# Side-chain swaps in an antibody against a zinc ribbon domain-containing protein

This site asks an antibody to cover hydrophobic side chains while accommodating the polar groups and charges that lie among them. Burying a greasy surface is usually favorable, but a polar group stripped of water needs a new partner. The site spans helices, strands and loops of a zinc ribbon domain-containing protein from Desulfobacterales, and the sequence used may be just one domain of it.

Target sequence: MEINFECKKCGSIFSSDVGIIKINEQTFRPDFEKPIICPECGIRTIDEVFLTELGQSQMTEATMDI

Starting antibody Fv, heavy and light variable domains: VH: QVKLVESGGGVVQPGRSLRLSCEASGFTFSDYDMHWVRQAPGKGLEWVAVIRYDGGNKYYADSVKGRFTISRDNSKNTVFMQMDSLRAEDTAVYYCHRTRVLGKPYLDYWGQGTLVTVSS VL: DIQMTQSPSTLSASVGDRVTITCRASQFPYIWLAWYQQKPGKAPKLLIYKVLMLYSGVPSRFSGSGSETHFTLTISSLQPDDVATYYCQESDPNSLTFGQGTKVEIK

All structures and effects on binding here are a prediction model's presumably reasonable guesses, and none is measured. Residues are numbered sequentially along each chain, without an antibody numbering scheme. Antibody residues are marked heavy or light, and the rest belong to the target.

At the start, CDR-L1 touches target residues from I23 to T63, CDR-L2 lies along the stretch from Q56 to I66, and CDR-L3 and CDR-H3 meet the stretch from E25 to F28. Each trial makes one swap in the template, meaning the best design so far.

Trial 1. Light K50S, in CDR-L2, has a negative predicted effect. The lysine hydrogen-bonds to the backbone of target T63, M64 and I66, whereas serine keeps only the bond from its own backbone to T60. Heavy V101 also loses contact with target E25 and F28. Serine is probably too short to reach the carbonyls that the lysine amine serves.

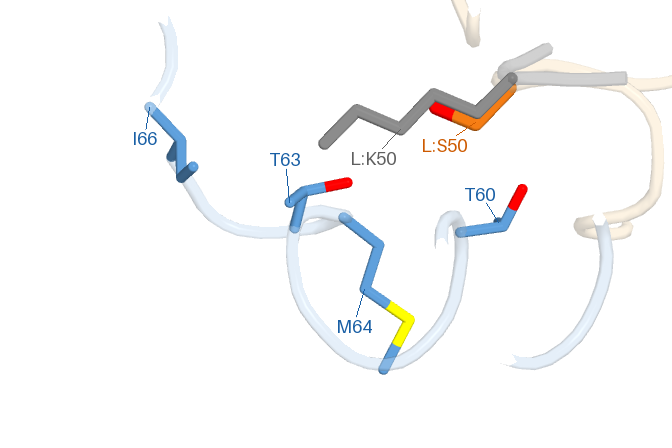
Light K50S near target T60, T63, M64 and I66, with the old side chain gray, the new one orange and the target residues blue. Throughout, dashed lines are the polar contacts of just the one model drawn; the text follows the consensus of the predictions, so the two can differ.

Trial 2. Light L52N, in CDR-L2, is strongly disfavored by the calculation. Leucine rests against target S57 and T60, on one face of a helix. The variant cannot be placed reliably on the target, so its contacts are unknown, but an amide may be a poor substitute for that nonpolar cover.

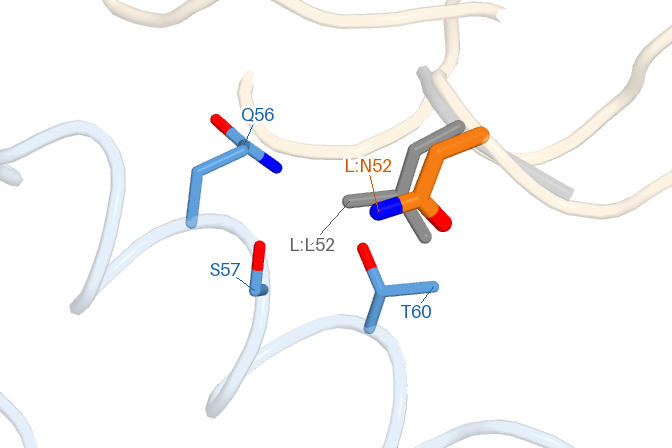
Light L52N beside target Q56, S57 and T60.

Trial 3. Light F28L, in CDR-L1, underperforms in silico. Phenylalanine leans on target L51, while leucine finds no lasting partner, perhaps because it has less reach. The contact of heavy V101 with target E25 also goes, as does the bond from light K50 to the target M64 backbone.

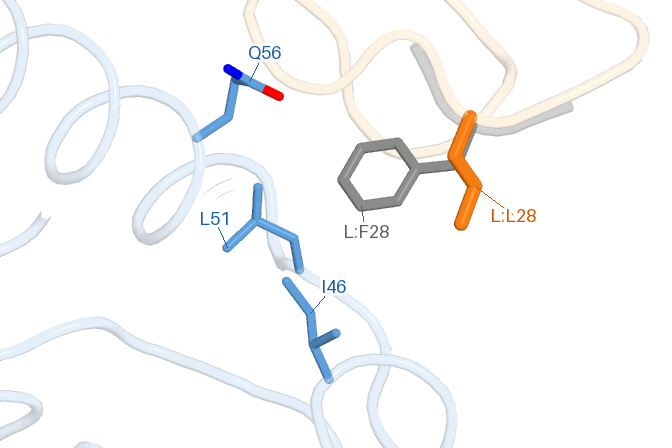
Light F28L with target I46, L51 and Q56.

Trial 4. For light D92S, in CDR-L3, the predicted effect is positive. Both residues only graze target F28, and light K50 loses its bond to the target M64 backbone, so the contacts do not explain the gain. Removing a negative charge near an acidic target is one possible reason. Light S92 joins the template.

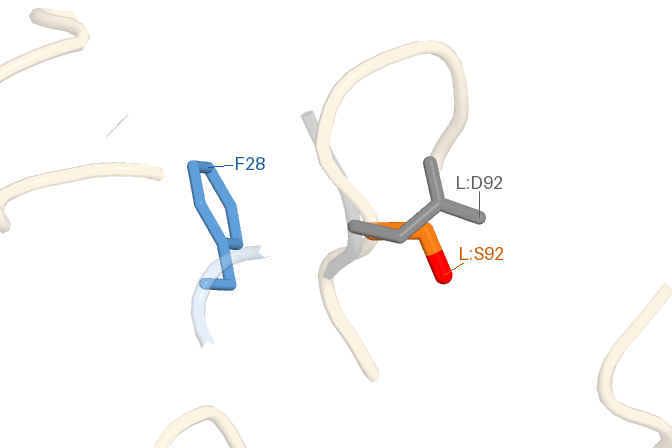
Light D92S next to target F28.

Trial 5. The calculation disfavors light I31Q, in CDR-L1. Isoleucine sits against target M59, and glutamine trades that contact for a hydrogen bond to T63. The backbone of light Y30 also loses its bond to target Q56. The new polar contact apparently does not repay these losses.

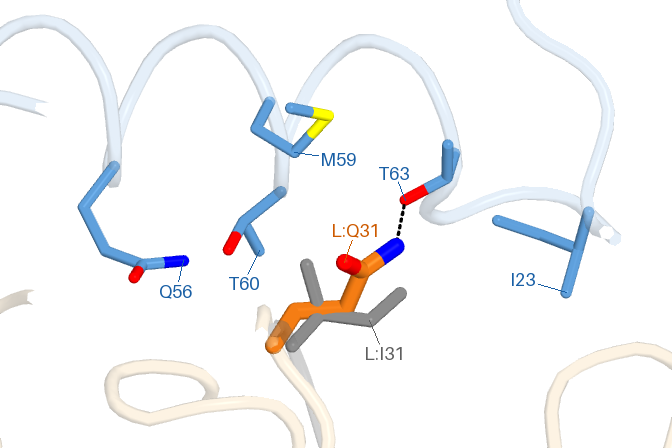
Light I31Q among target I23, Q56, M59, T60 and T63.

Trial 6. Light P93V, in CDR-L3, underperforms the template in silico. Proline nestles against target Q26, T27 and F28, but valine keeps only F28. The proline ring restricts the backbone and may hold this loop in a shape that matches the target.

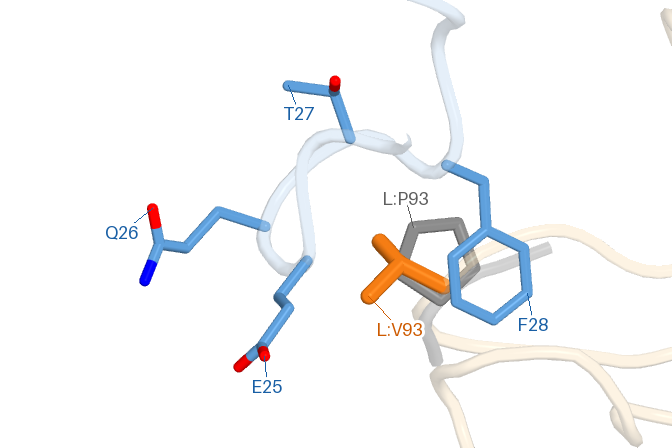
Light P93V facing target E25, Q26, T27 and F28.

Trial 7. Light M53V, in CDR-L2, is favored by the calculation. Methionine touches target T60 and M64, and valine touches only M64, so added contact is not the explanation. A short, less flexible side chain may simply fit here at lower cost. The template now carries light V53 and S92.

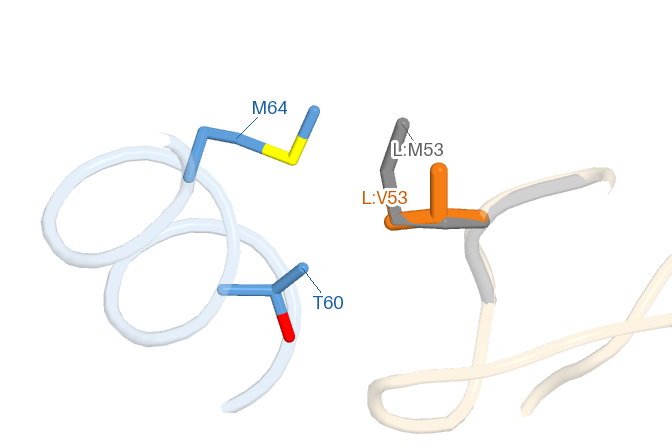
Light M53V beside target T60 and M64.

Trial 8. With light V51L, in CDR-L2, the predicted effect is strongly negative. Valine lies against target Q56, and the leucine variant yields no trustworthy bound arrangement to compare. Since both are hydrophobic, size or shape is the likelier problem.

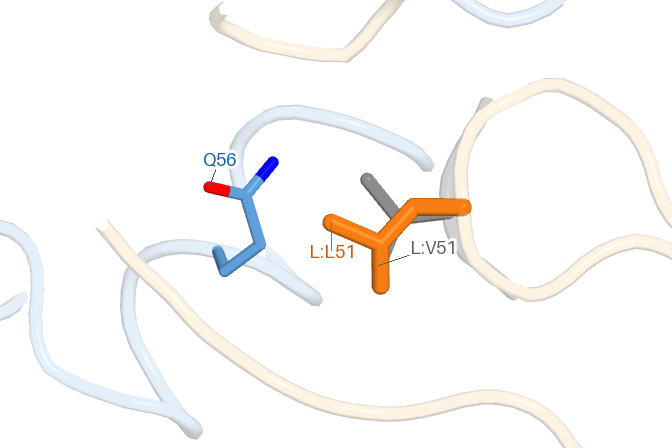
Light V51L with target Q56.

Trial 9. Light P93D underperforms by a wide margin in silico. Proline's fit against target Q26, T27 and F28 gives way to a faint brush with Q26 and T27. Heavy V101 leaves target E25 and F28, and light Y30 leaves target F28. New contacts of heavy K104 with target I66 and light S67 with target Q56 do not compensate. Aspartate, like valine, lacks the ring, and its charge may add a further penalty.

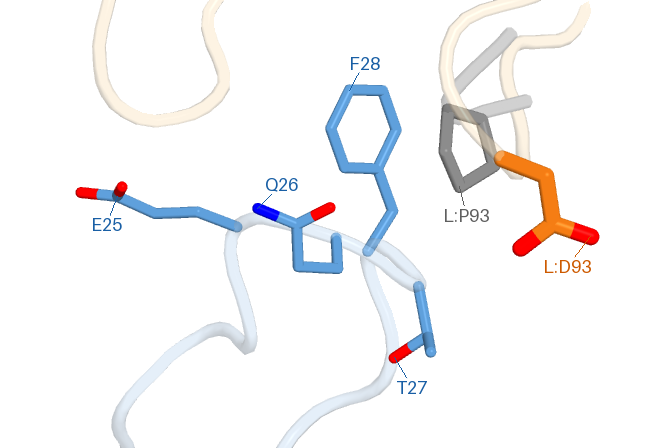
Light P93D opposite target E25, Q26, T27 and F28.

Trial 10. The calculation strongly disfavors light L52H. Histidine keeps leucine's contacts with target S57 and T60 and adds Q56, which light S67 now touches too. The contacts alone therefore do not account for the drop. Together with the asparagine result, it suggests that this helix face prefers an aliphatic partner to a polar one.

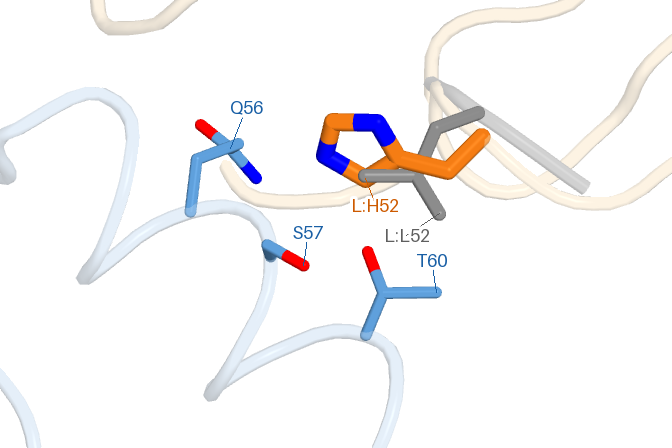
Light L52H against target Q56, S57 and T60.

Trial 11. Light V53Y has a large negative predicted effect. Tyrosine reaches target T60 as well as M64, but light K50 loses its backbone bond to T60, light I31 leaves target T63, and light Y30 leaves target F28. The bulky ring seems to gain its contact by displacing its neighbors.

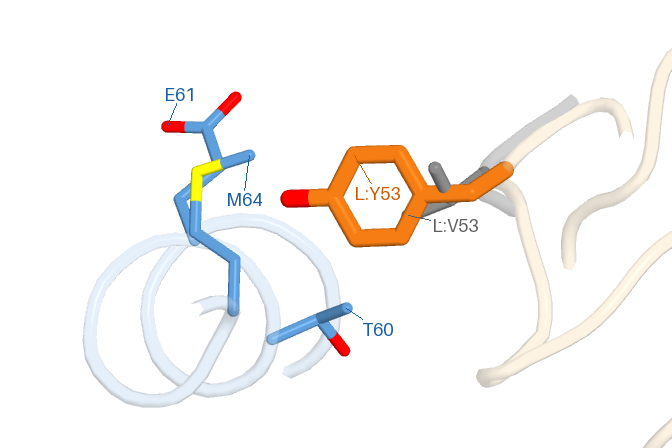
Light V53Y near target T60, E61 and M64.

Trial 12. Light W32L, in CDR-L1, is heavily disfavored by the calculation. Tryptophan covers target I23 and F28 and hydrogen-bonds to the F28 backbone, while leucine retains only the packing with F28. Heavy L102 and light I31 pick up target I23, and light S91 picks up target F28, which heavy P105 and light Y30 lose. This reshuffling apparently cannot replace an indole, which offers a broad surface and a hydrogen-bond donor together.

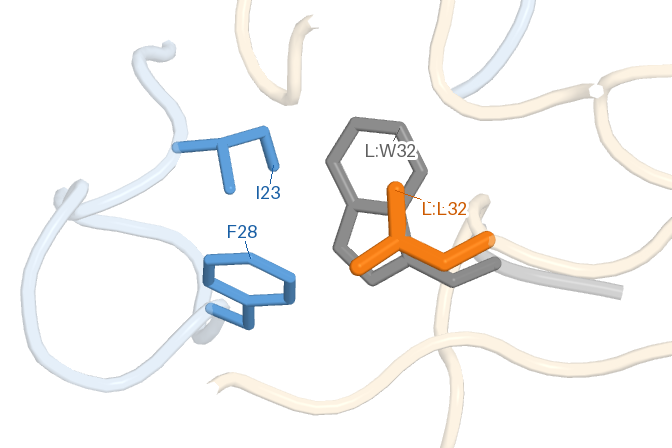
Light W32L with target I23 and F28.

Trial 13. In silico, light V53W greatly underperforms the template. Tryptophan keeps target M64 and adds E61. As with tyrosine, however, light I31 loses target T63 and light K50 loses its backbone bond to target T60. The same losses with two aromatic residues strengthen the case for crowding.

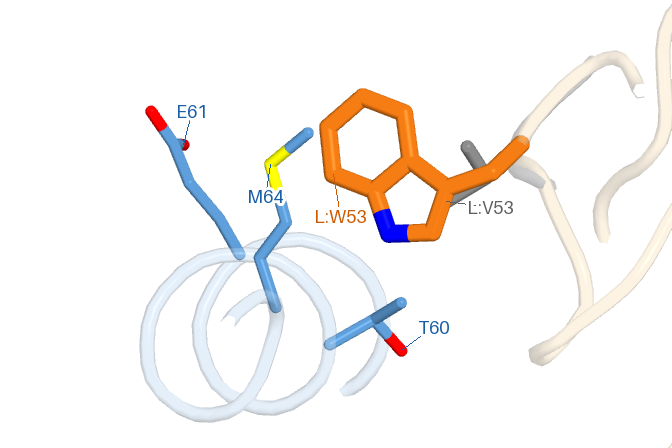
Light V53W beside target T60, E61 and M64.

Trial 14. The predicted effect of heavy L102N, in CDR-H3, is about neutral. Asparagine lies against target E25 as leucine does, although heavy V101 slips away from E25 and F28. This spot seems not to require a hydrophobic side chain. The template keeps its leucine.

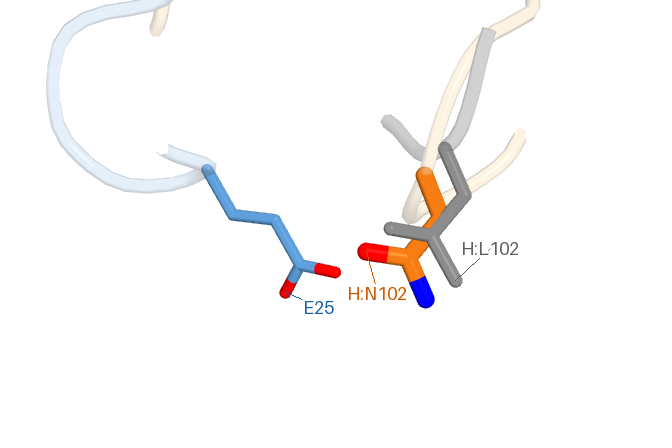
Heavy L102N next to target E25.

Trial 15. Light V51I is sharply disfavored by the calculation. Isoleucine meets target Q56 just as valine does, and no other contact changes, so there is no visible cause. Leucine and isoleucine are each one carbon larger than valine, and their shared outcome suggests a tight size limit.

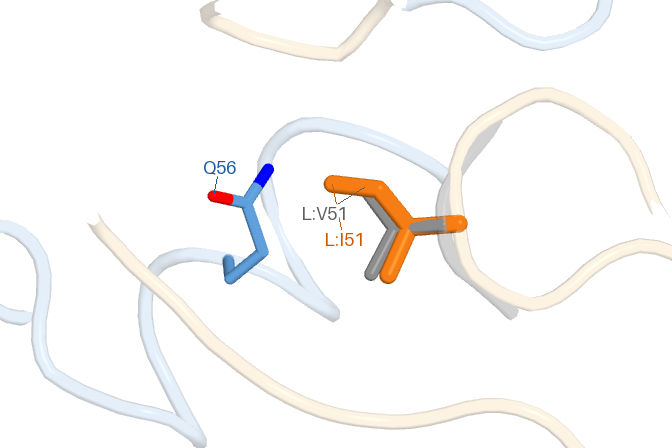
Light V51I beside target Q56.

Trial 16. Light F28R outperforms the template in silico and is kept. Arginine gives up the contact with target L51, forming instead a salt bridge with D47 and hydrogen bonds to the backbone of I46 and V49. These presumably outweigh the nearby positive charge of target K8 and the lost contacts of heavy V101 with target E25 and light Y30 with target F28. Unlike leucine at this position, arginine has both the length and the donors to engage those polar groups.

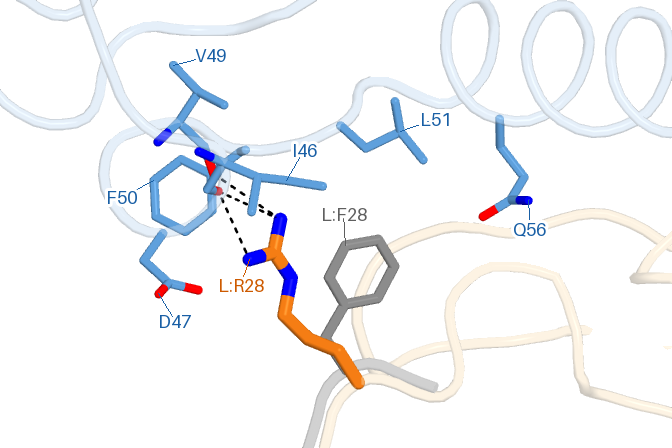
Light F28R among target I46, D47, V49, F50, L51 and Q56.

The best design overall combines light F28R, M53V and D92S with an unchanged heavy chain. It far outperforms the starting design in silico, and its interface is predicted with confidence.

Final sequence: VH: QVKLVESGGGVVQPGRSLRLSCEASGFTFSDYDMHWVRQAPGKGLEWVAVIRYDGGNKYYADSVKGRFTISRDNSKNTVFMQMDSLRAEDTAVYYCHRTRVLGKPYLDYWGQGTLVTVSS VL: DIQMTQSPSTLSASVGDRVTITCRASQRPYIWLAWYQQKPGKAPKLLIYKVLVLYSGVPSRFSGSGSETHFTLTISSLQPDDVATYYCQESSPNSLTFGQGTKVEIK

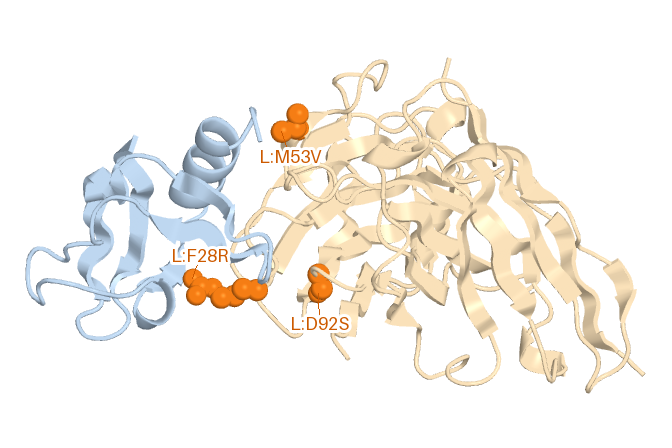
The whole final complex, with the target pale blue, the antibody pale orange and the side chains that differ from the start as orange spheres.

The predictions favor an interface carried mainly by the light chain. Around target F28 they favor tryptophan at light 32, for surface and a backbone hydrogen bond, and proline at light 93, with serine preferred to aspartate at light 92. Near target D47 they favor arginine at light 28, which can pair with the acid and the nearby backbone. Light Y30 and the framework residues light S67 and E68 also contribute packing and hydrogen bonds, though no trial tests them.

Along target Q56 to I66, the predictions favor a long hydrogen-bond donor, lysine, at light 50 and closely fitted aliphatic residues around it: isoleucine at light 31, valine at light 51, leucine at light 52 and valine at light 53. They disfavor polar replacements at light 31 and 52, even slight enlargement at light 51, large aromatics at light 53, and giving up light W32, K50 or P93. Extra contact with this helix brings no predicted gain in itself, so the side chains to prefer are those that match it in size and polarity while leaving their neighbors' contacts intact.